The target was Alpha N-terminal protein methyltransferase 1 from Mesangiospermae.

Target sequence: MDAGGLDSDGRGFSSAKEMWREEIGIGEAKDGSKRHEWYRKGIAYWQAVEASVDGVLGGYGHVNEADVKGSAAFLNTLLPNRFGTERRHLVALDCGSGIGRVTKNLLLRFFNEEFTPEVGRYDVIWIQWCIGQLPDDDFISFFKRAKAGLKPNGLFVVKENIASNGFVLDKEDHSITRSDLYFKQLFNQCGLYIYSTKDQKGFPEEIFAVKMYALVTEKPKGVSNGRSKRQRHKPALIKS

Starting minibinder sequence: MALYTLTVVFLVPFEDDDGGGFDFAFEFEFEVWSNDDDDELELADDDTFEEIFEKVEEKYEELREEYKKR

In silico complex, binder last:
Amino acid sequence: MDAGGLDSDGRGFSSAKEMWREEIGIGEAKDGSKRHEWYRKGIAYWQAVEASVDGVLGGYGHVNEADVKGSAAFLNTLLPNRFGTERRHLVALDCGSGIGRVTKNLLLRFFNEEFTPEVGRYDVIWIQWCIGQLPDDDFISFFKRAKAGLKPNGLFVVKENIASNGFVLDKEDHSITRSDLYFKQLFNQCGLYIYSTKDQKGFPEEIFAVKMYALVTEKPKGVSNGRSKRQRHKPALIKS
Amino acid sequence: MALYTLTVVFLVPFEDDDGGGFDFAFEFEFEVWSNDDDDELELADDDTFEEIFEKVEEKYEELREEYKKR
Repeated sequence: MDAGGLDSDGRGFSSAKEMWREEIGIGEAKDGSKRHEWYRKGIAYWQAVEASVDGVLGGYGHVNEADVKGSAAFLNTLLPNRFGTERRHLVALDCGSGIGRVTKNLLLRFFNEEFTPEVGRYDVIWIQWCIGQLPDDDFISFFKRAKAGLKPNGLFVVKENIASNGFVLDKEDHSITRSDLYFKQLFNQCGLYIYSTKDQKGFPEEIFAVKMYALVTEKPKGVSNGRSKRQRHKPALIKS
Repeated sequence: MALYTLTVVFLVPFEDDDGGGFDFAFEFEFEVWSNDDDDELELADDDTFEEIFEKVEEKYEELREEYKKR
């Protein structure tokens, strides 16, 4: 994906590749100093935010309720479709939705330190509002490592802010908001397939749209090789 | 209608001043109903999801207090 984007100061980039080259040095010297600086600044931002809200916290009332309802609505369809309707015990890993800003700091450490979940333990690995801290190559690396944590028939759920197109770079917290197309291209590079999606409802219009993706490691049933059928050309290929 | 028992694993970083940290995991287990007639999962007991998250937050703070550096 070579779509352009903006940063939080209004500066334009002609492509994501251009933005990453400037921000983390993709395609430059191997010393990794810009990438290290990207992570250092992100960690420092979130450490400062955590200190300011160490007390008892509200702050989740109106958005938190809608967020939880959206997740519960997605799971109401997802769980029976993926795991069946017989009584079951399911195990999930929450990578960022349950404990606020402390969880964000945890995820920065996990991604930066190459965390690998416990092998074969999880039916669901839920990743919410944290993956934007990862440059594209670290994003791909994370998912390739995290697959080991899934049980057979396990899946990832990614719940994230969605840019209307391209991306939006936040210069203060060192993250990006990716478009739907951008996410789909990254998931493909991770070897992941979209099982289902749902748009979050009940959020104020002035914040980013939010989308939930359920992702699986094998092609979902019903995906045909019809795209590779080319012997026919046009409508005449259609069954008679 | 389906009844699921969900165990949700939470990872809790414990970071000291040197950047070295501990990772603690704790788990919460609860039951939910999935029903085609409903829009969303329902907790099987009297709790709300909001109350579950409050319990998670309390457990998190308890673990942080217990494992503060000596």

Every structure and binding outcome here was predicted, not measured.

## Design 1

The starting binder, the first reference, received Leu6 to Ile, Gly21 to Pro and Asp39 to Glu. Leu6, in the first strand, lay against target Leu90; Gly21, in the second, had no lasting partner; and loop residue Asp39 grazed target Ala73 and Asp39's other neighbor, target Asn76. The set amounted to a large downgrade in predicted binding.

Pro21 reached target Phe110, but Ile6 made only glancing contacts, and the binder shifted, losing hydrogen bonds to target Asn76. Proline, which lacks a backbone NH, may have distorted its strand.

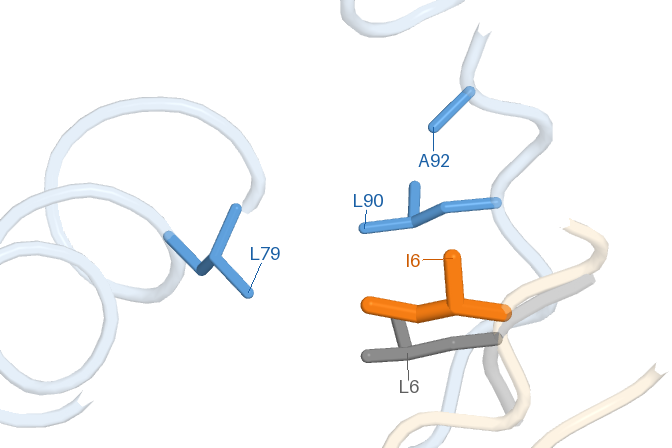
Leu6 to Ile, with the old side chain gray, the new one orange, and target Leu79, Leu90 and Ala92 blue. Throughout, dashed lines are the polar contacts of just the one model drawn; a bond that most other predictions lack is treated as absent in the text.

## Design 2

Leu41 to Ser came with Phe49 to Tyr. Loop residue Leu41 had shared a backbone hydrogen bond with target Ala72 and nestled against target Leu75 and Asn76, while helix residue Phe49 covered target Val68. Our model estimated that the pair greatly diminished binding.

Ser41 held no steady contact, and Tyr49 moved to target Ala72 as the binder shifted. Serine was probably too small and polar to anchor the loop.

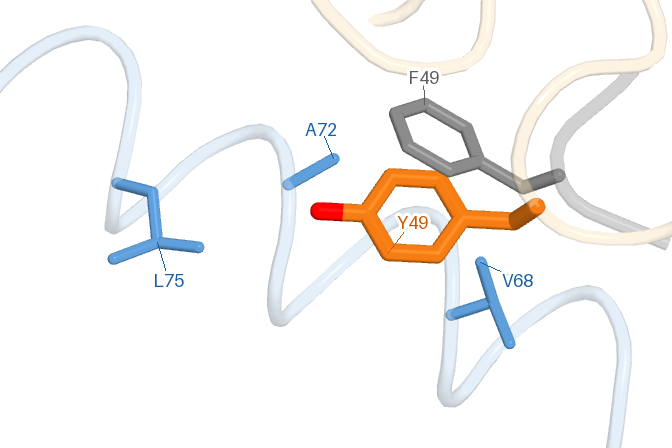
Phe49 to Tyr, with target Val68, Ala72 and Leu75.

## Design 3

The substitutions were Tyr4 to His, Phe22 to His and Phe26 to Trp. First-strand Tyr4 had rested on target Leu79, Pro80 and Leu90 and hydrogen-bonded to the backbone of target Gly84. In the second strand, Phe22 brushed target Arg109 and Phe26 had no regular partner. The variant was predicted to bind far less avidly than the reference.

It could not be placed reliably on the target. Losing the well-connected tyrosine was a plausible cause.

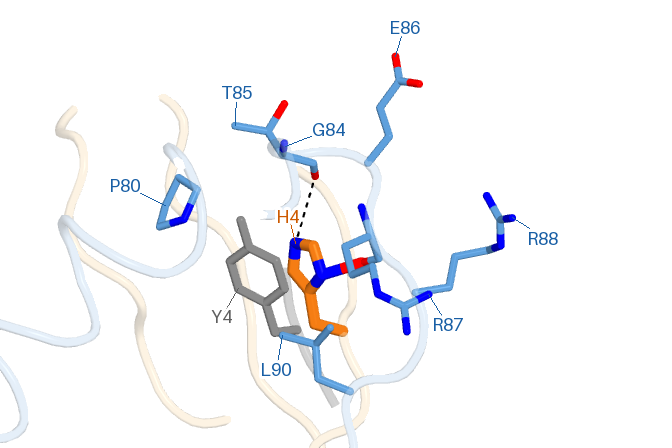
Tyr4 to His, with target Pro80, Gly84, Arg88 and Leu90.

## Design 4

This design combined Val8 to Asp, Glu40 to Lys and Phe53 to Asn. First-strand Val8 had skimmed target Ala92 and Asp94, loop residue Glu40 leaned on target Ala72 and Ala73, and helix residue Phe53 met target Val68. Taking on all three brought a large loss of computed binding.

No dependable arrangement emerged. Repulsion between Asp8 and target Asp94, or the missing aromatic ring, could have contributed.

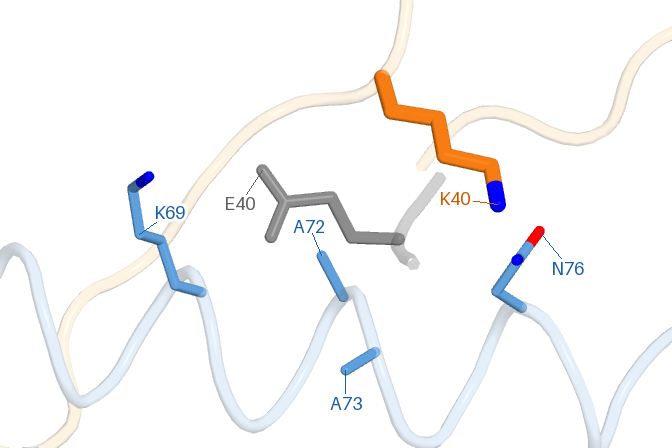
Glu40 to Lys, laid onto the reference pose, with target Lys69, Ala72, Ala73 and Asn76.

## Design 5

Glu15 to Gln and Glu31 to Arg replaced an acid in each strand. Glu15 had lightly touched target Gln47 and Asn105, and Glu31 formed a salt bridge with target Arg87. Predicted binding strength shrank sharply.

The binder's position became uncertain, perhaps because Arg31 turned attraction to target Arg87 into repulsion.

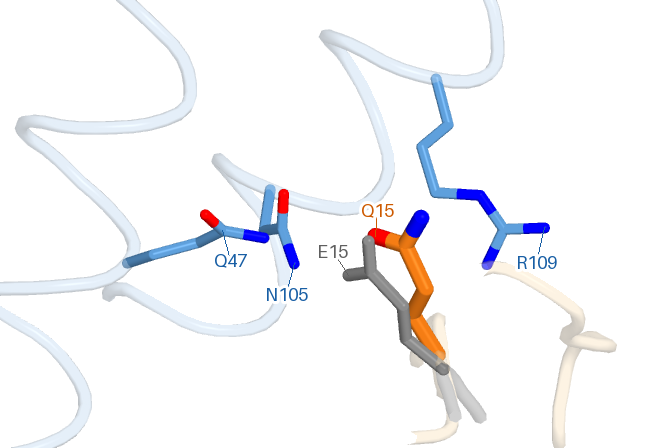
Glu15 to Gln, laid onto the reference pose, with target Gln47, Asn105 and Arg109.

## Design 6

Tyr4 to Gln accompanied Glu29 to Asn. Tyr4 had sat among target Leu79, Pro80 and Leu90, and second-strand Glu29 hydrogen-bonded to target His89. When the pair was modeled, the complex was strongly destabilized.

No new contacts could be trusted. Flexible, polar glutamine was probably a poor replacement for a broad ring on this nonpolar patch.

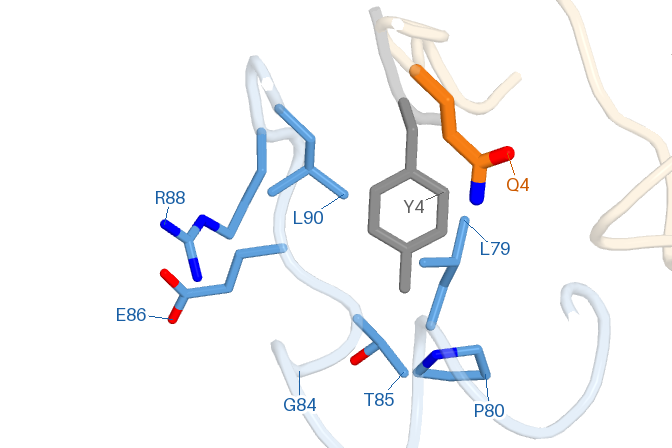
Tyr4 to Gln, laid onto the reference pose, with target Leu79, Pro80, Gly84 and Leu90.

## Design 7

Next came Asp23 to Leu, Ser34 to Ala and Glu57 to Tyr. In the second strand, Asp23 had formed a salt bridge with target Arg109, and Ser34 hydrogen-bonded to target Asn76. Helix residue Glu57 grazed target Ile99. The combination was an upgrade to predicted binding and became the reference.

The binder shifted, setting Leu23 against target Phe110 and Phe115, Ala34 against target Asn76 and Pro80, and Tyr57 against target Tyr60. Binder Leu11 and Pro13 gained target Leu107, while packing against target Ile99 was lost. Burying more nonpolar surface apparently outweighed the lost polar bonds, though no single substitution could be credited.

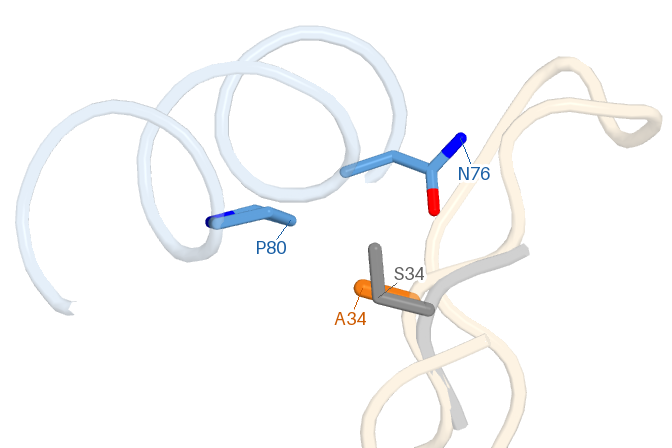
Ser34 to Ala, with target Asn76 and Pro80.

## Design 8

The new reference received Met1 to Lys, Asn35 to Glu and Phe53 to Asn. Terminal Met1 had brushed target Thr85, the backbone of loop residue Asn35 hydrogen-bonded to target Asn76, and Phe53 covered target Val63, Val68 and Gly98. Our model estimated that the changes diminished binding.

In the shifted complex, Glu35 kept the backbone bond, Lys1 had no steady partner, and Asn53 scarcely reached target Val68. Removing the ring from the target's valines was the likeliest cost.

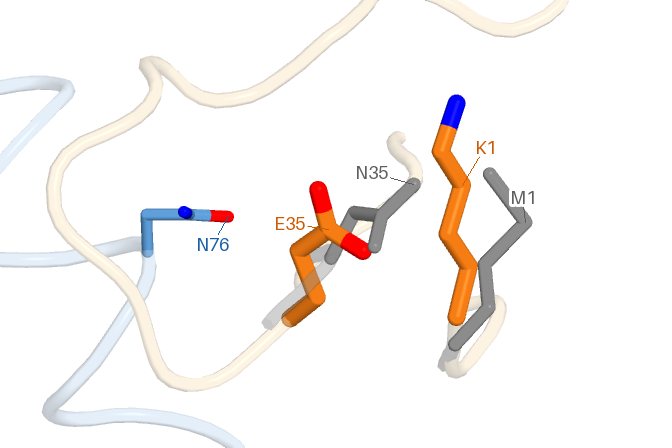
Asn35 to Glu and Met1 to Lys, with target Asn76.

## Design 9

Gly21 to Ala and Phe22 to Glu altered second-strand neighbors that had both skimmed target Phe110. The variant was predicted to bind more avidly than the reference, and both substitutions were carried forward.

Ala21 settled onto target Phe110, while Glu22 stayed peripheral. Alanine may have added packing and steadied the strand, and glutamate may have suited a position with little target contact, but their effects were not separated.

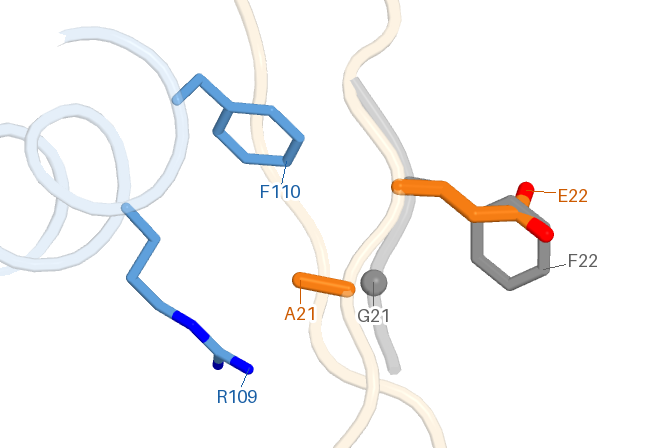
Gly21 to Ala and Phe22 to Glu, with target Arg109 and Phe110.

## Design 10

Asn35 to Asp was paired with Phe49 to Leu. Asn35 had bonded through its backbone to target Asn76, and Phe49 lay on target Val68. Adopting both produced a large loss of predicted binding.

Both contacts survived. Binder Glu40 left target Lys69 and Ala72 and gained a backbone bond to target Asn76, while binder Leu3 left target Arg87. The smaller leucine may have supported the nearby loop less well, but the contacts did not clearly explain the size of the loss.

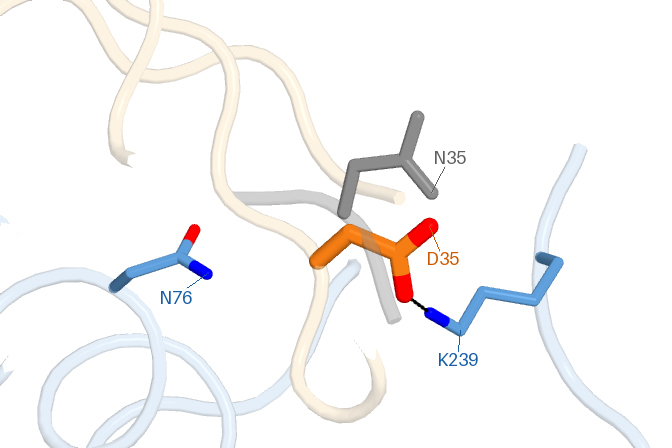
Asn35 to Asp, with target Asn76 and Lys239.

## Design 11

The substitutions were Leu3 to Pro and Glu50 to Thr. First-strand Leu3 had leaned on target Arg87, and helix residue Glu50 sat near the like charge of target Glu65. Computed binding strength shrank greatly.

Thr50 removed the charge conflict, but Pro3 only grazed target Arg88, and binder Tyr4 lost target Pro80. Proline probably disturbed the strand enough to outweigh any electrostatic relief.

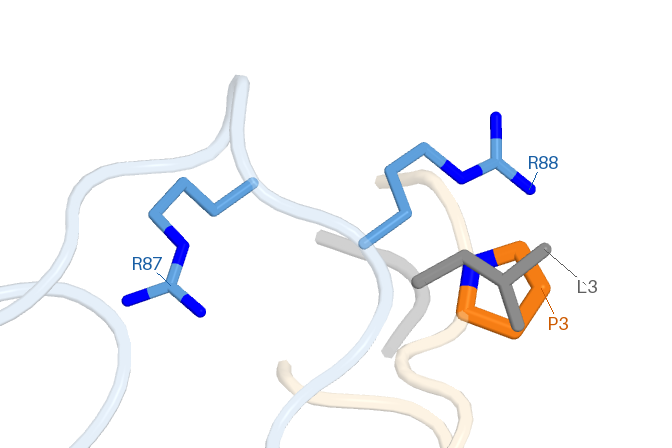
Leu3 to Pro, with target Arg87 and Arg88.

## Design 12

Ala2 to Gly came with Phe49 to Leu. Ala2, opening the first strand, had rested on target Thr85, and Phe49 on target Val68. When these were modeled, the complex was markedly destabilized.

Both contacts faded, binder Tyr4 lost target Pro80, and binder Glu40 again left target Lys69 and Ala72. The repetition cast suspicion on Leu49, although glycine could also have loosened the strand.

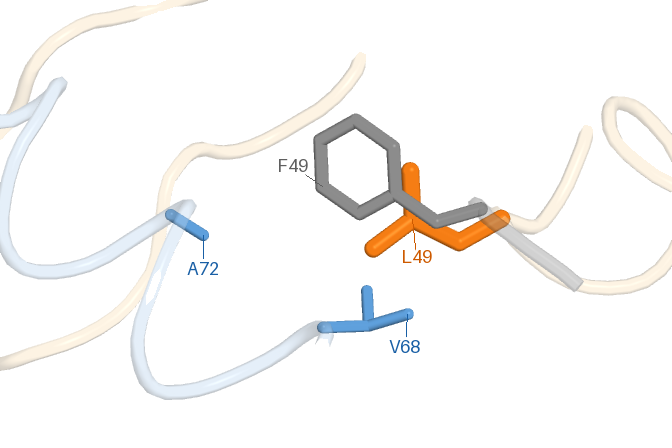
Phe49 to Leu, with target Val68 and Ala72.

## Design 13

Leu6 to Ile and Asn35 to Asp revisited the packing against target Leu90 and the backbone bond to target Asn76. The pair was roughly neutral for predicted binding, and the reference was kept.

Ile6 touched target Leu79 and Leu90 lightly, and Asp35 retained its bond. Binder Glu29 gained a hydrogen bond to target His89, and binder Glu40 a salt bridge to target Lys69. This tolerance suggested that the accompanying substitutions drove the losses in Designs 1 and 10.

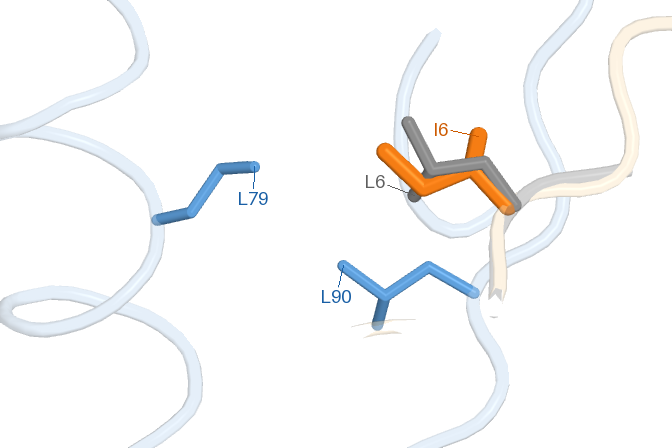
Leu6 to Ile, with target Leu79 and Leu90.

## Design 14

Ala2 to Asn, Leu11 to Tyr and Ala34 to Trp each enlarged a strand residue. Ala2 had met target Thr85; Leu11 fitted among target Leu93, Cys95, Leu107 and Phe115; and Ala34 lay against target Asn76 and Pro80. Our model estimated that the set severely diminished binding.

Asn2 added hydrogen bonds to target Thr85 and Trp34 kept alanine's partners, but Tyr11 lost target Cys95 and Leu107. Binder Tyr4 shed contacts, and the salt bridge from binder Glu31 broke. The extra bulk may have spoiled a close fit.

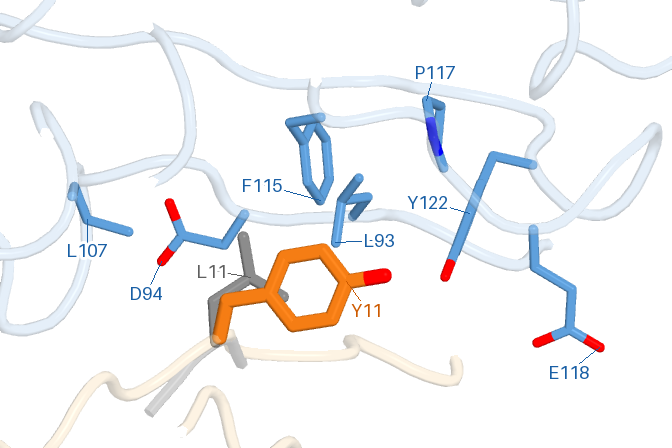
Leu11 to Tyr, with target Leu93, Leu107, Phe115 and Tyr122.

## Design 15

This design joined Tyr4 to Asn, Val8 to Gln and Glu31 to Arg. Besides its ring packing, Tyr4 had hydrogen-bonded to the target backbone at Leu79 and Gly84. Val8 brushed target Ala92 and Asp94, and Glu31 paired with target Arg87. The variant was expected to bind far less avidly than the reference.

It found no convincing placement, like the earlier designs that replaced Tyr4 or Glu31, so either substitution could have been responsible.

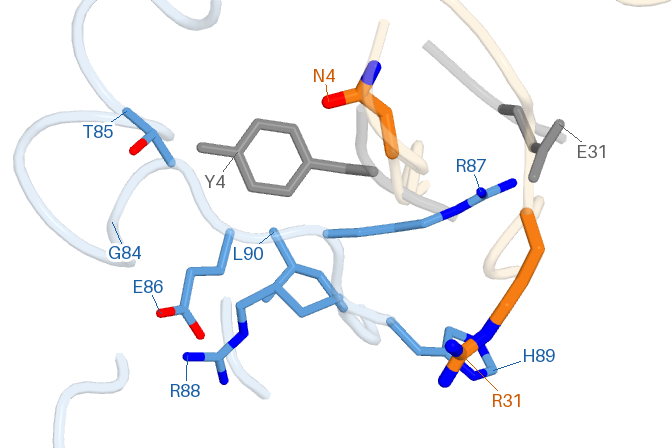
Tyr4 to Asn and Glu31 to Arg, laid onto the reference pose, with target Gly84, Arg87, His89 and Leu90.

## What the target favored

Design 9 was the best overall, with far better predicted binding than the start. It carried Gly21 to Ala, Phe22 to Glu, Asp23 to Leu, Ser34 to Ala and Glu57 to Tyr.

Final sequence: MALYTLTVVFLVPFEDDDGGAELFAFEFEFEVWANDDDDELELADDDTFEEIFEKVYEKYEELREEYKKR

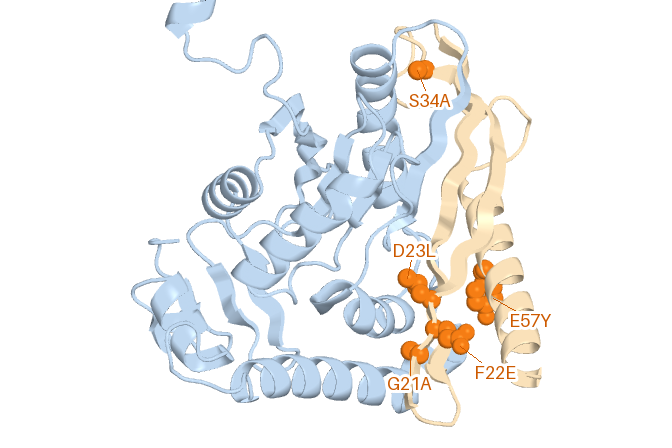
The final complex, with the target pale blue, the binder pale orange and the substituted side chains as orange spheres.

The predictions favored a binder whose first strand paired, through the backbones of Thr5, Thr7 and Val9, with the target strand from Arg88 to Asp94. Along it, they favored tyrosine at position 4, offering both a ring and a hydroxyl, and leucine at 11 for the hydrophobic pocket. An acid at binder position 31 complemented target Arg87.

Nonpolar packing flanked this core. Binder Ala21 and Leu23 covered target Phe110, compact Ala34 and the loop's Leu41 sat by target Asn76, and aromatic rings at binder positions 49, 53 and 57 covered target Val68, Val63 and Tyr60.

Because substitutions always came in groups, individual preferences remained inferences. The predictions argued against proline in the strands, polar replacements for the hydrophobic anchors, a smaller side chain at 49, extra bulk at 11 and a positive charge facing target Arg87.